# An antibody against a bleomycin resistance protein

Our target is a bleomycin resistance protein from the Terrabacteria group: MAGIDFTSIAPIIPVRDLDVALARYRQLGFDARAYQGPNRYGFVDRGRASIHLAEWAEHDPLSTSSSVYLYVTDADALYAEWQMVQARENLGGHLHSPHDTPYGLREFAYVDPDGTLHRVGSPLARR

We start from this antibody Fv: VH: EVKLVESGGGLVKPGGSLKLSCAASGFTVNDYTMSWVRQTPEKRLEWVATIEKDGSEKYSLDSVKGRFTFFRDNARNTLYLQMSSLRSEDTAMYFCSRGKGFVPFHYWGQGTLVTVSS VL: DVLMTQTPLSLPVGLGDQASISCRSSQSVLDDDFIYKFEWYLQKPGQSPKLLIYKGFMRASGVPDRFSGSGSGTDFTLKISRVEAEDLGVYYCFQNFDLPYTFGGGTKLEIK

Predicted starting complex, target first:
């Protein structure tokens, strides 16, 4: 069989209100835009990270375990950026401060109002 | 419409026995985590027992172990709490609840009163 | 056992006031997946308890946005930005992180 290269992946995340979710991702520094077709669907990009949003009005954050892991160059710097956004814009959701992990990453987390966990990690600095 | 109806409460003497029922409609009890929670006369809430969906695991408050048995009857779509060796501190309003996702008490019944008194 | 300590025990407020209720757990209730196994329940007079807040900060379906949950570590707060008459009752915090599952002692919200 000829080798088929996988070129990228974009997780598709449920959101209850697409316009609200797109605005939130824009505040978090993503390029966020609605699909121009009949489906309520969104595209969210920052650097090489791509996320898609599917609107589902009956989505229940109580039951969701939706999550993504975002590898970034500097988790502390991104945390500081998002902390300022949360203070200024009242984003909703919950932002957890960075910590060192046993698996070699400096990591923080953001859980949005739709219940999606965004774990964010960068290589742990040697100390 | 999700509905939980508790019954079987009443006045009983210490050492006595009572069987509580929780009749469910609008959903299948075997598909959900189900729990008993009680409220004392002092209005304190106390978790009593939980049975996981599919009935594979059960948990209960240590003070009721050996005295209370809880189970579901899937054919009747009903949760039961069999209480024995009742004590005055078991006096409470007993609620049945249905869990959903990570929440054990998403929906509550109206309760049935158990009074343990001489 | 995880002890859940609520303060105050009674909170008289005027209609339209902000209200704030605290709950402290004797240990962390945050799991490995960043889920707070922590809820707030409201029991209105003559009613069964109802879920208000789950996962520490998420409003349950139908709960007005004047209710907000917050917290970190072992300290949790429920705020009501503008109290209405329908908000009266007893508020309970609850954890299901570790057995036995435990409630706080309750905070009665009442009009002064």
């Amino acid at each position: 069989m000829a080798g088929i290269d996988f070129t990228s992946i974009a997780p598709i995340i449920p959101v209850r209100d697409l316009d609200v979710a797109l605005a939130r991702y824009r505040q978090l520094g993503f390029d966020a835009r609605a699909y121009q077709g009949p489906n309520r669907y969104g595209f969210v990009d920052r650097g090489r990270a791509s996320i898609h949003l599917a609107e589902w009005a009956e989505h229940d954050p109580l039951s969701t375990s939706s999550s993504v892991y975002l590898y970034v160059t500097d988790a502390d710097a991104l945390y500081a950026e998002w902390q300022m956004v949360q203070a200024r814009e009242n984003l909703g959701g919950h932002l957890h401060s960075p910590h060192d992990t046993p698996y070699g990453l400096r990591e923080f987390a953001y859980v949005d109002p739709d219940g999606t966990l965004h774990r964010v990690g960068s290589p742990l600095a040697r100390r | 419409e999700v509905k939980l109806v508790e019954s079987g409460g009443g006045l009983v003497k210490p050492g006595g026995s009572l069987k509580l029922s929780c009749a469910a409609s609008g959903f299948t009890v075997n598909d959900y985590t189900m729990s008993w929670v009680r409220q004392t006369p002092e209005k304190r809430l106390e978790w009593v027992a939980t049975i996981e969906k599919d009935g594979s695991e059960k948990y209960s408050l240590d003070s009721v172990k050996g005295r209370f048995t809880f189970f579901r009857d899937n054919a009747r779509n009903t949760l039961y709490l069999q209480m024995s060796s009742l004590r005055s501190e078991d006096t409470a309003m007993y609620f049945c609840s249905r869990g959903k996702g990570f929440v054990p008490f998403h929906y509550w019944g109206q309760g049935t009163l158990v009074t343990v008194s001489s | 056992d995880v002890l859940m300590t609520q303060t105050p025990l009674s909170l008289p407020v005027g209609l339209g006031d902000q209200a704030s209720i605290s709950c402290r757990s004797s240990q962390s209730v945050l799991d490995d997946d960043f889920i707070y196994k922590f809820e707030w329940y409201l029991q209105k007079p003559g009613q069964s308890p109802k879920l208000l807040i789950y996962k520490g900060f998420m409003r349950a379906s139908g709960v007005p946005d004047r209710f907000s949950g917050s917290g970190s570590g072992t300290d949790f707060t429920l705020k009501i930005s503008r109290v209405e008459a329908e908000d009266l009752g007893v508020y309970y915090c609850f954890q299901n992180f570790d057995l036995p599952y435990t409630f706080g002692g309750g905070t009665k919200l009442e009009i002064k």

Numbering runs sequentially along each chain, without an antibody scheme. The site spans a loop and neighboring strands. Heavy-chain CDR-H3 and the region around light-chain CDR-L2 meet the target loop at D60, P61 and L62, while light-chain aromatic rings lie against the strands around target H94 and H96. All structures and binding effects we discuss are inferred by computation, not observed.

## 1. Light-chain V29 and D32

We begin with light-chain V to L at position 29 and D to S at position 32. This variant comes out behind in the prediction. Neither CDR-L1 position holds a steady contact with the target, before or after, so the contacts leave the result unexplained.

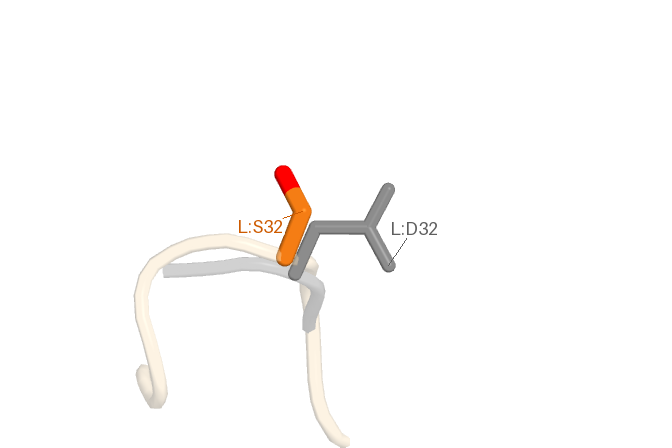
Light-chain D to S at position 32, old side chain gray and new orange; target residues, blue elsewhere, are too distant to appear. Throughout, dashed lines are the polar contacts of just the one model drawn; a bond that most other predictions lack is treated as absent in the text.

## 2. Light-chain F57

Light-chain F to V at position 57 is predicted to impair binding greatly. The original CDR-L2 ring rests on target G93, H94 and V111. A short, branched valine probably cannot cover that patch, though the variant cannot be placed reliably enough to tell.

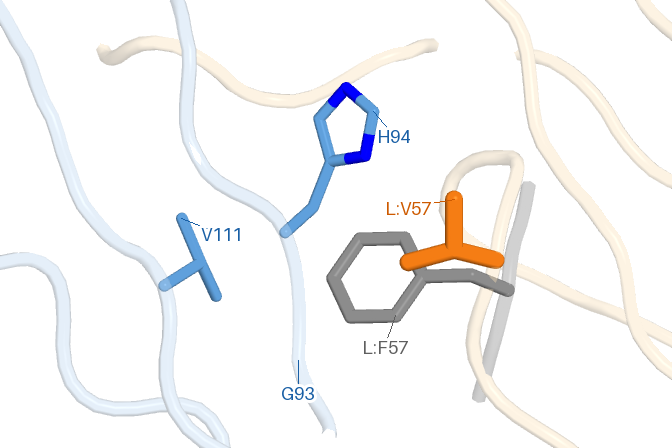
Light-chain F to V at position 57, with target G93, H94 and V111.

## 3. Heavy-chain K100 and V103

Now take heavy-chain K to W at position 100 and V to M at position 103. The pair is far inferior by the score. Both original CDR-H3 residues touch target L62, and the lysine forms a salt bridge with target D60. Lost charge or added bulk could be responsible, but the new binding geometry is uncertain.

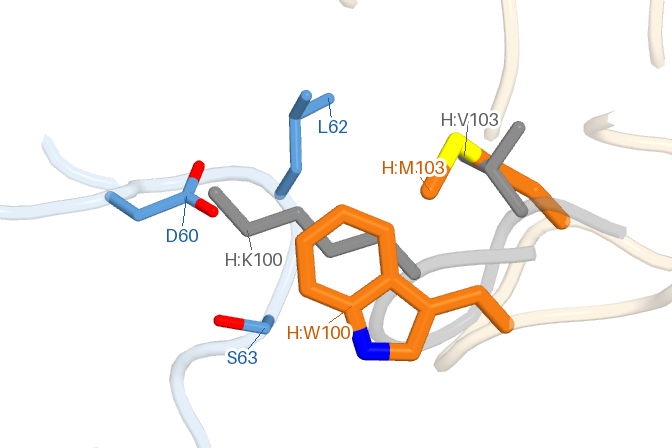
Heavy-chain K to W at position 100 and V to M at position 103, with target D60, L62 and S63.

## 4. Light-chain Y36

Light-chain Y to F at position 36 comes out ahead in the prediction and becomes the current lead. Either ring sits against target H94 and H96. Only the hydroxyl disappears, so perhaps it was costly to shield from water without a hydrogen-bond partner.

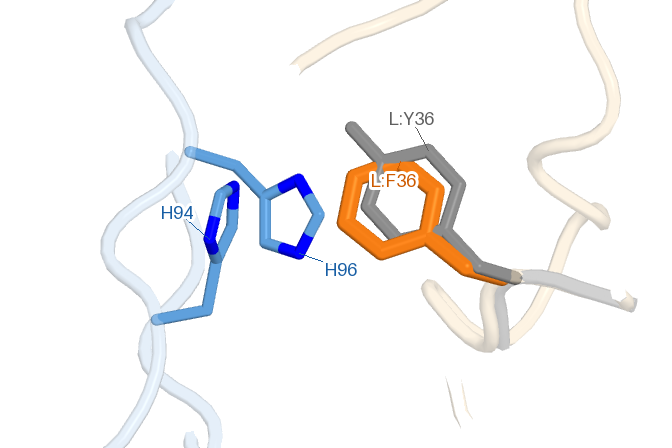
Light-chain Y to F at position 36, with target H94 and H96.

## 5. Heavy-chain F102 and light-chain L30

Heavy-chain F to H at position 102, with light-chain L to F at position 30, falls far behind the current lead in the prediction. The histidine grazes only target L62, where phenylalanine brushed L62 through S65. Light-chain position 30 stays on target H96. Elsewhere, light-chain F34 reaches target E107, but light-chain F36 and M58 lose target H94 and P61, respectively. We cannot separate the mutations' effects.

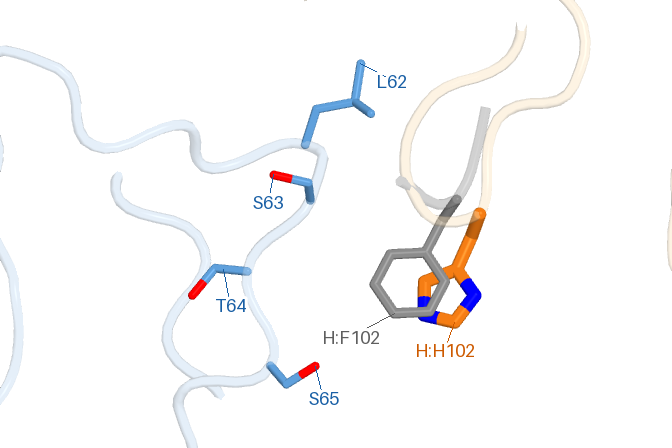
Heavy-chain F to H at position 102, with target L62 through S65.

## 6. Light-chain F36

Light-chain F to T at position 36 is inferior by the score. The ring covered target H94 and H96, whereas threonine just skims H96. These histidines seem to suit a broad, flat partner.

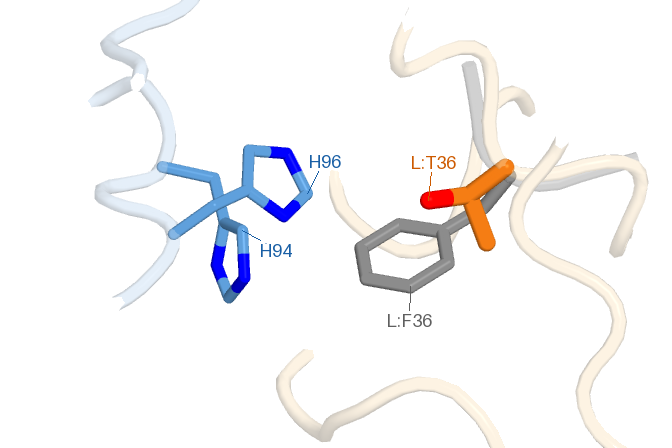
Light-chain F to T at position 36, with target H94 and H96.

## 7. Light-chain Y54

Light-chain Y to G at position 54 is predicted to improve binding, and we carry it forward. This framework tyrosine lay against target P61 and L62 and hydrogen-bonded to the L62 backbone. Glycine hardly reaches L62.

But notice what happens elsewhere. Target R119 gains a salt bridge with light-chain D33 and a hydrogen bond with the light-chain D32 backbone. Light-chain K55 settles against target L62 as heavy-chain K100 leaves it, and light-chain F34 and M58 release target H99 and P113, respectively. Removing the ring may let the antibody seat itself more favorably.

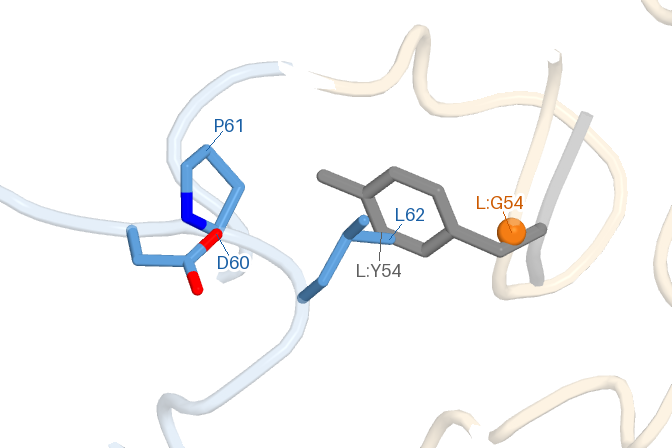
Light-chain Y to G at position 54, with target D60, P61 and L62.

## 8. Light-chain D33 and F36

Next come light-chain D to Q at position 33 and F to S at position 36, together far inferior by the score. Neutral glutamine gives up the salt bridge to target R119 and merely grazes L117, and the neighboring backbone bond to R119 goes too. Serine loses the ring's hold on target H94 and H96. Either mutation could matter.

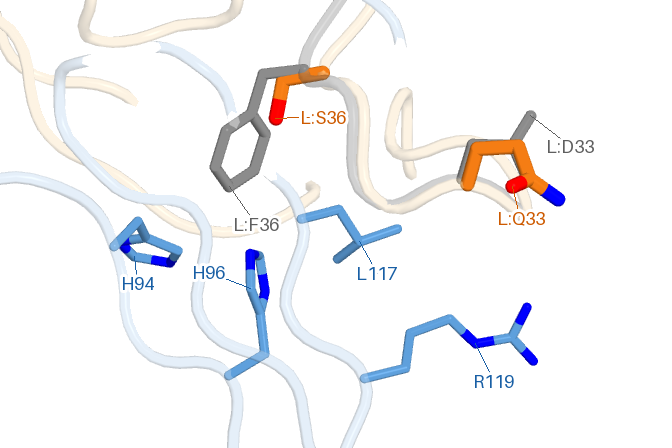
Light-chain D to Q at position 33 and F to S at position 36, with target H94, H96, L117 and R119.

## 9. Heavy-chain G101 and light-chain D33

Heavy-chain G to L at position 101, with light-chain D to S at position 33, comes out behind in the prediction. Leucine makes fuller contact with target S63, while heavy-chain F102 gains target T64 but loses its backbone bond to L62. With serine, the salt bridge and backbone bond to target R119 vanish. The added packing apparently cannot compensate.

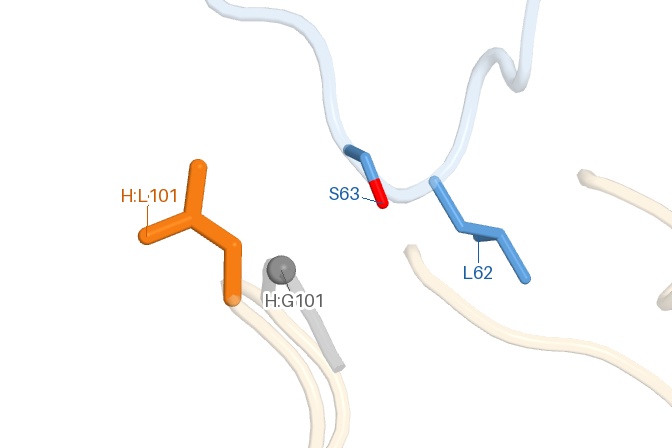
Heavy-chain G to L at position 101, with target L62 and S63.

## 10. Light-chain F34 and F57

Light-chain F to D at position 34 and F to Y at position 57 are together predicted to impair binding greatly. Tyrosine keeps its predecessor's contacts. Aspartate stays on target H96, adds a backbone hydrogen bond there, and takes over the R119 salt bridge from light-chain D33. However, it leaves target A109 and L117, and uncovering that nonpolar surface may be costly.

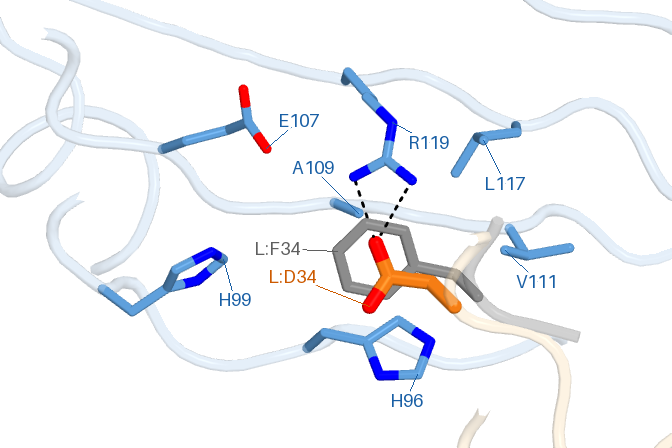
Light-chain F to D at position 34, with target residues including H96, A109, L117 and R119.

## 11. Light-chain F34

What about light-chain F to I at position 34? It comes out far behind in the prediction. The ring spanned target H96, A109, L117 and R119, but isoleucine retains only L117. Backbone hydrogen bonds to target L62 and R119 also disappear. Being hydrophobic appears insufficient here without a ring's shape and reach.

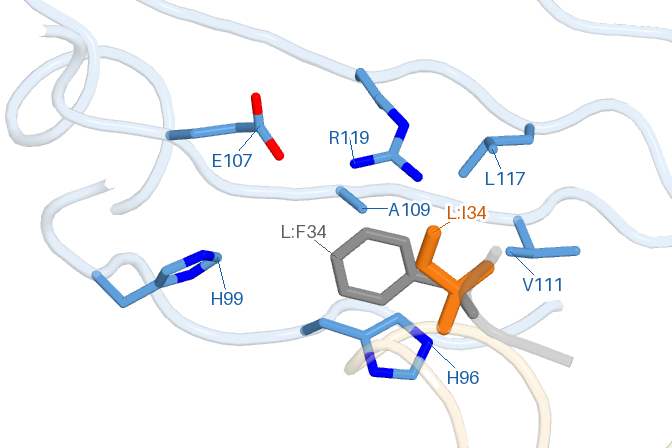
Light-chain F to I at position 34, with target residues including H96, A109, L117 and R119.

## 12. Light-chain F34 and M58

Light-chain F to A at position 34, with M to Y at position 58, is far inferior by the score. Tyrosine adds contact with target P113 and a hydrogen bond to the D112 backbone. Alanine keeps only target H96, and light-chain F57 slips off target V111. The previous variant suggests the missing ring as a likely cause.

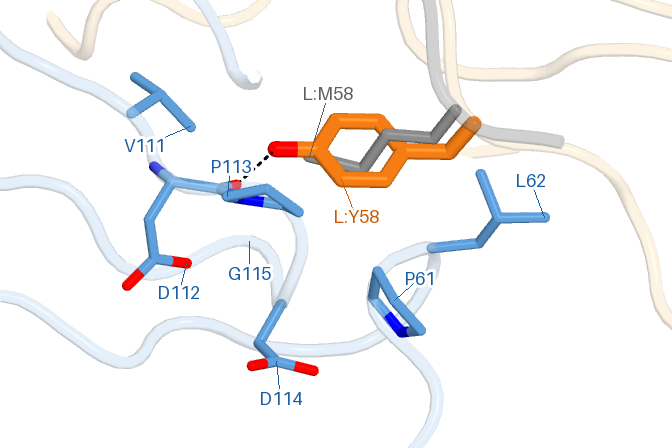
Light-chain M to Y at position 58, with target P61, L62 and V111 through G115.

## 13. Light-chain A60

Light-chain A to S at position 60 is about level in the prediction, so the current lead stays. Both residues only brush target L62, and the hydroxyl finds no partner on the target.

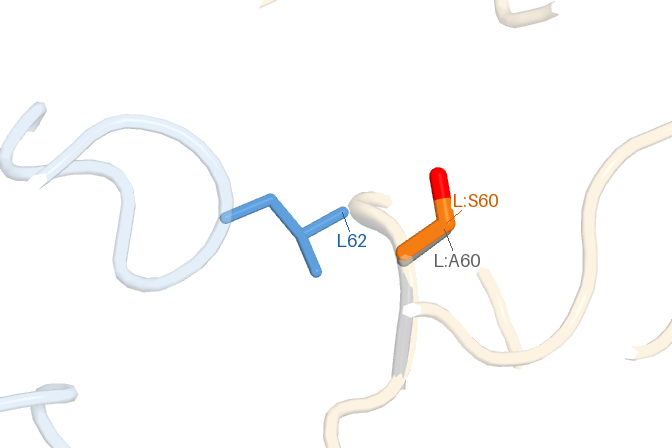
Light-chain A to S at position 60, with target L62.

## 14. Heavy-chain F102 and light-chain D33

Heavy-chain F to W at position 102, with light-chain D to L at position 33, is predicted to impair binding. Tryptophan keeps the old contacts and adds a hydrogen bond to the target T64 backbone, although light-chain K55 loses its own bond there. Leucine cannot form a salt bridge, and again the links from light-chain positions 32 and 33 to target R119 break, plausibly outweighing any gain.

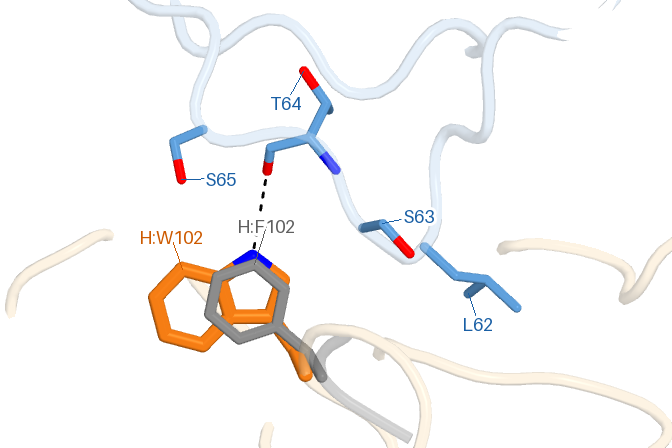
Heavy-chain F to W at position 102, with target L62 through S65.

## 15. Light-chain F34 and M58

Light-chain F to Y at position 34, with M to H at position 58, is superior by the score and becomes the current lead. Tyrosine preserves the ring's packing and adds a hydrogen bond to target E107. Histidine stays on target P61 and L62, exchanges G115 for P113, and bonds to that proline's backbone. Hydrogen bonds to target T64 and H94 are lost elsewhere. Both mutations add polar contacts while retaining packing, but we cannot credit either alone.

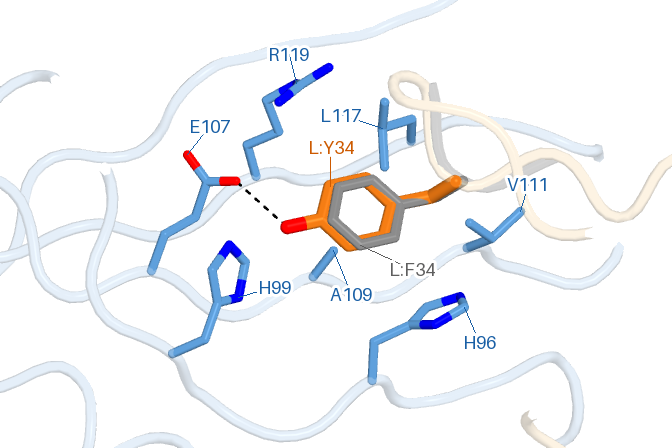
Light-chain F to Y at position 34, with target residues including H96, E107, A109, L117 and R119.

## 16. Light-chain D32

Light-chain D to S at position 32, now alone, leaves predicted binding about unchanged and is not kept. The bond to target R119 uses the backbone, which serine supplies equally well. This hints that the position 29 mutation caused the first variant's setback, although the background differs.

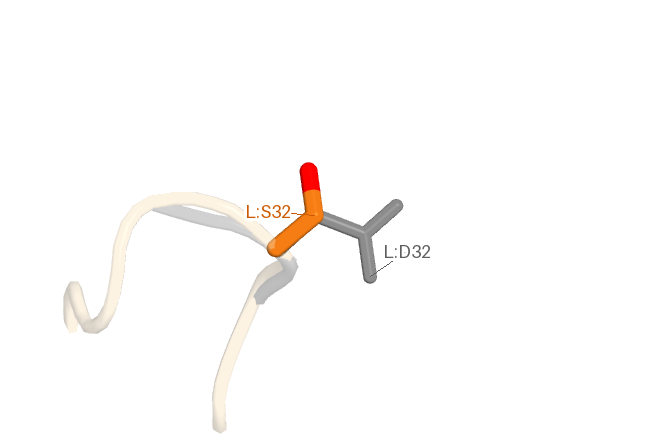
Light-chain D to S at position 32, with no target residue near enough to draw.

## 17. Light-chain F36

Light-chain F to G at position 36 comes out behind in the prediction. Its packing against target H94 and H96 disappears. Light-chain F57 also loses target G93 and V111, and light-chain H58 loses target L62, although the bonds to T64 and H94 return. The ring may help position its neighbors.

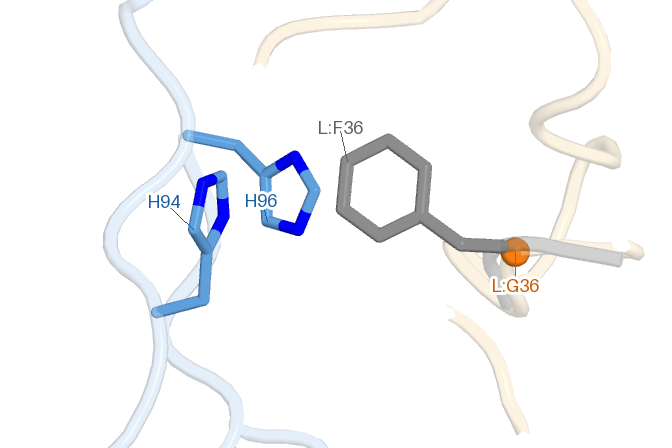
Light-chain F to G at position 36, with target H94 and H96.

## What this target wants

Variant 15 is the best overall, far superior to the start by the score. It carries light-chain Y to F at position 36, Y to G at position 54, F to Y at position 34 and M to H at position 58.

Here is its sequence: VH: EVKLVESGGGLVKPGGSLKLSCAASGFTVNDYTMSWVRQTPEKRLEWVATIEKDGSEKYSLDSVKGRFTFFRDNARNTLYLQMSSLRSEDTAMYFCSRGKGFVPFHYWGQGTLVTVSS VL: DVLMTQTPLSLPVGLGDQASISCRSSQSVLDDDYIFKFEWYLQKPGQSPKLLIGKGFHRASGVPDRFSGSGSGTDFTLKISRVEAEDLGVYYCFQNFDLPYTFGGGTKLEIK

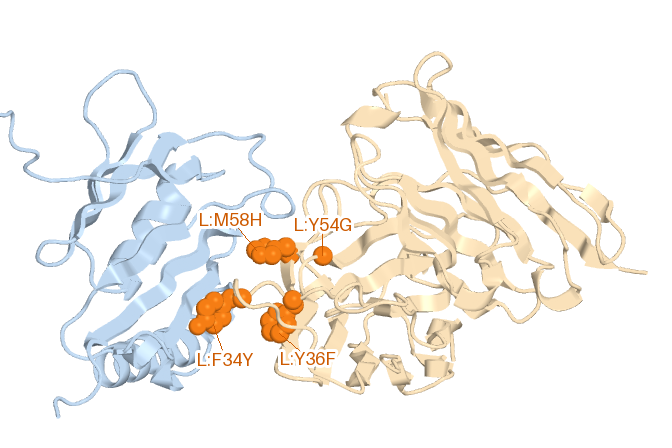
The final complex, with the target pale blue, the antibody pale orange and mutated side chains as orange spheres.

The predictions favor light-chain aromatic rings across the strands: Y34 over target H96, A109 and L117 with its hydroxyl toward E107, F36 against target H94 and H96, and F57 on target G93, H94 and V111. They also favor glycine over tyrosine at light-chain position 54, and light-chain H58 in combination with Y34.

Charge pairing appears useful, with light-chain D33 facing target R119 and heavy-chain K100 facing target D60, though neither is mutated alone. Heavy-chain F102 and V103 complete the modelled hold on the loop around target L62, while light-chain positions 32 and 60 tolerate serine. Above all, the predictions argue against replacing the rings on the strands with smaller side chains, or giving up a salt bridge for extra bulk.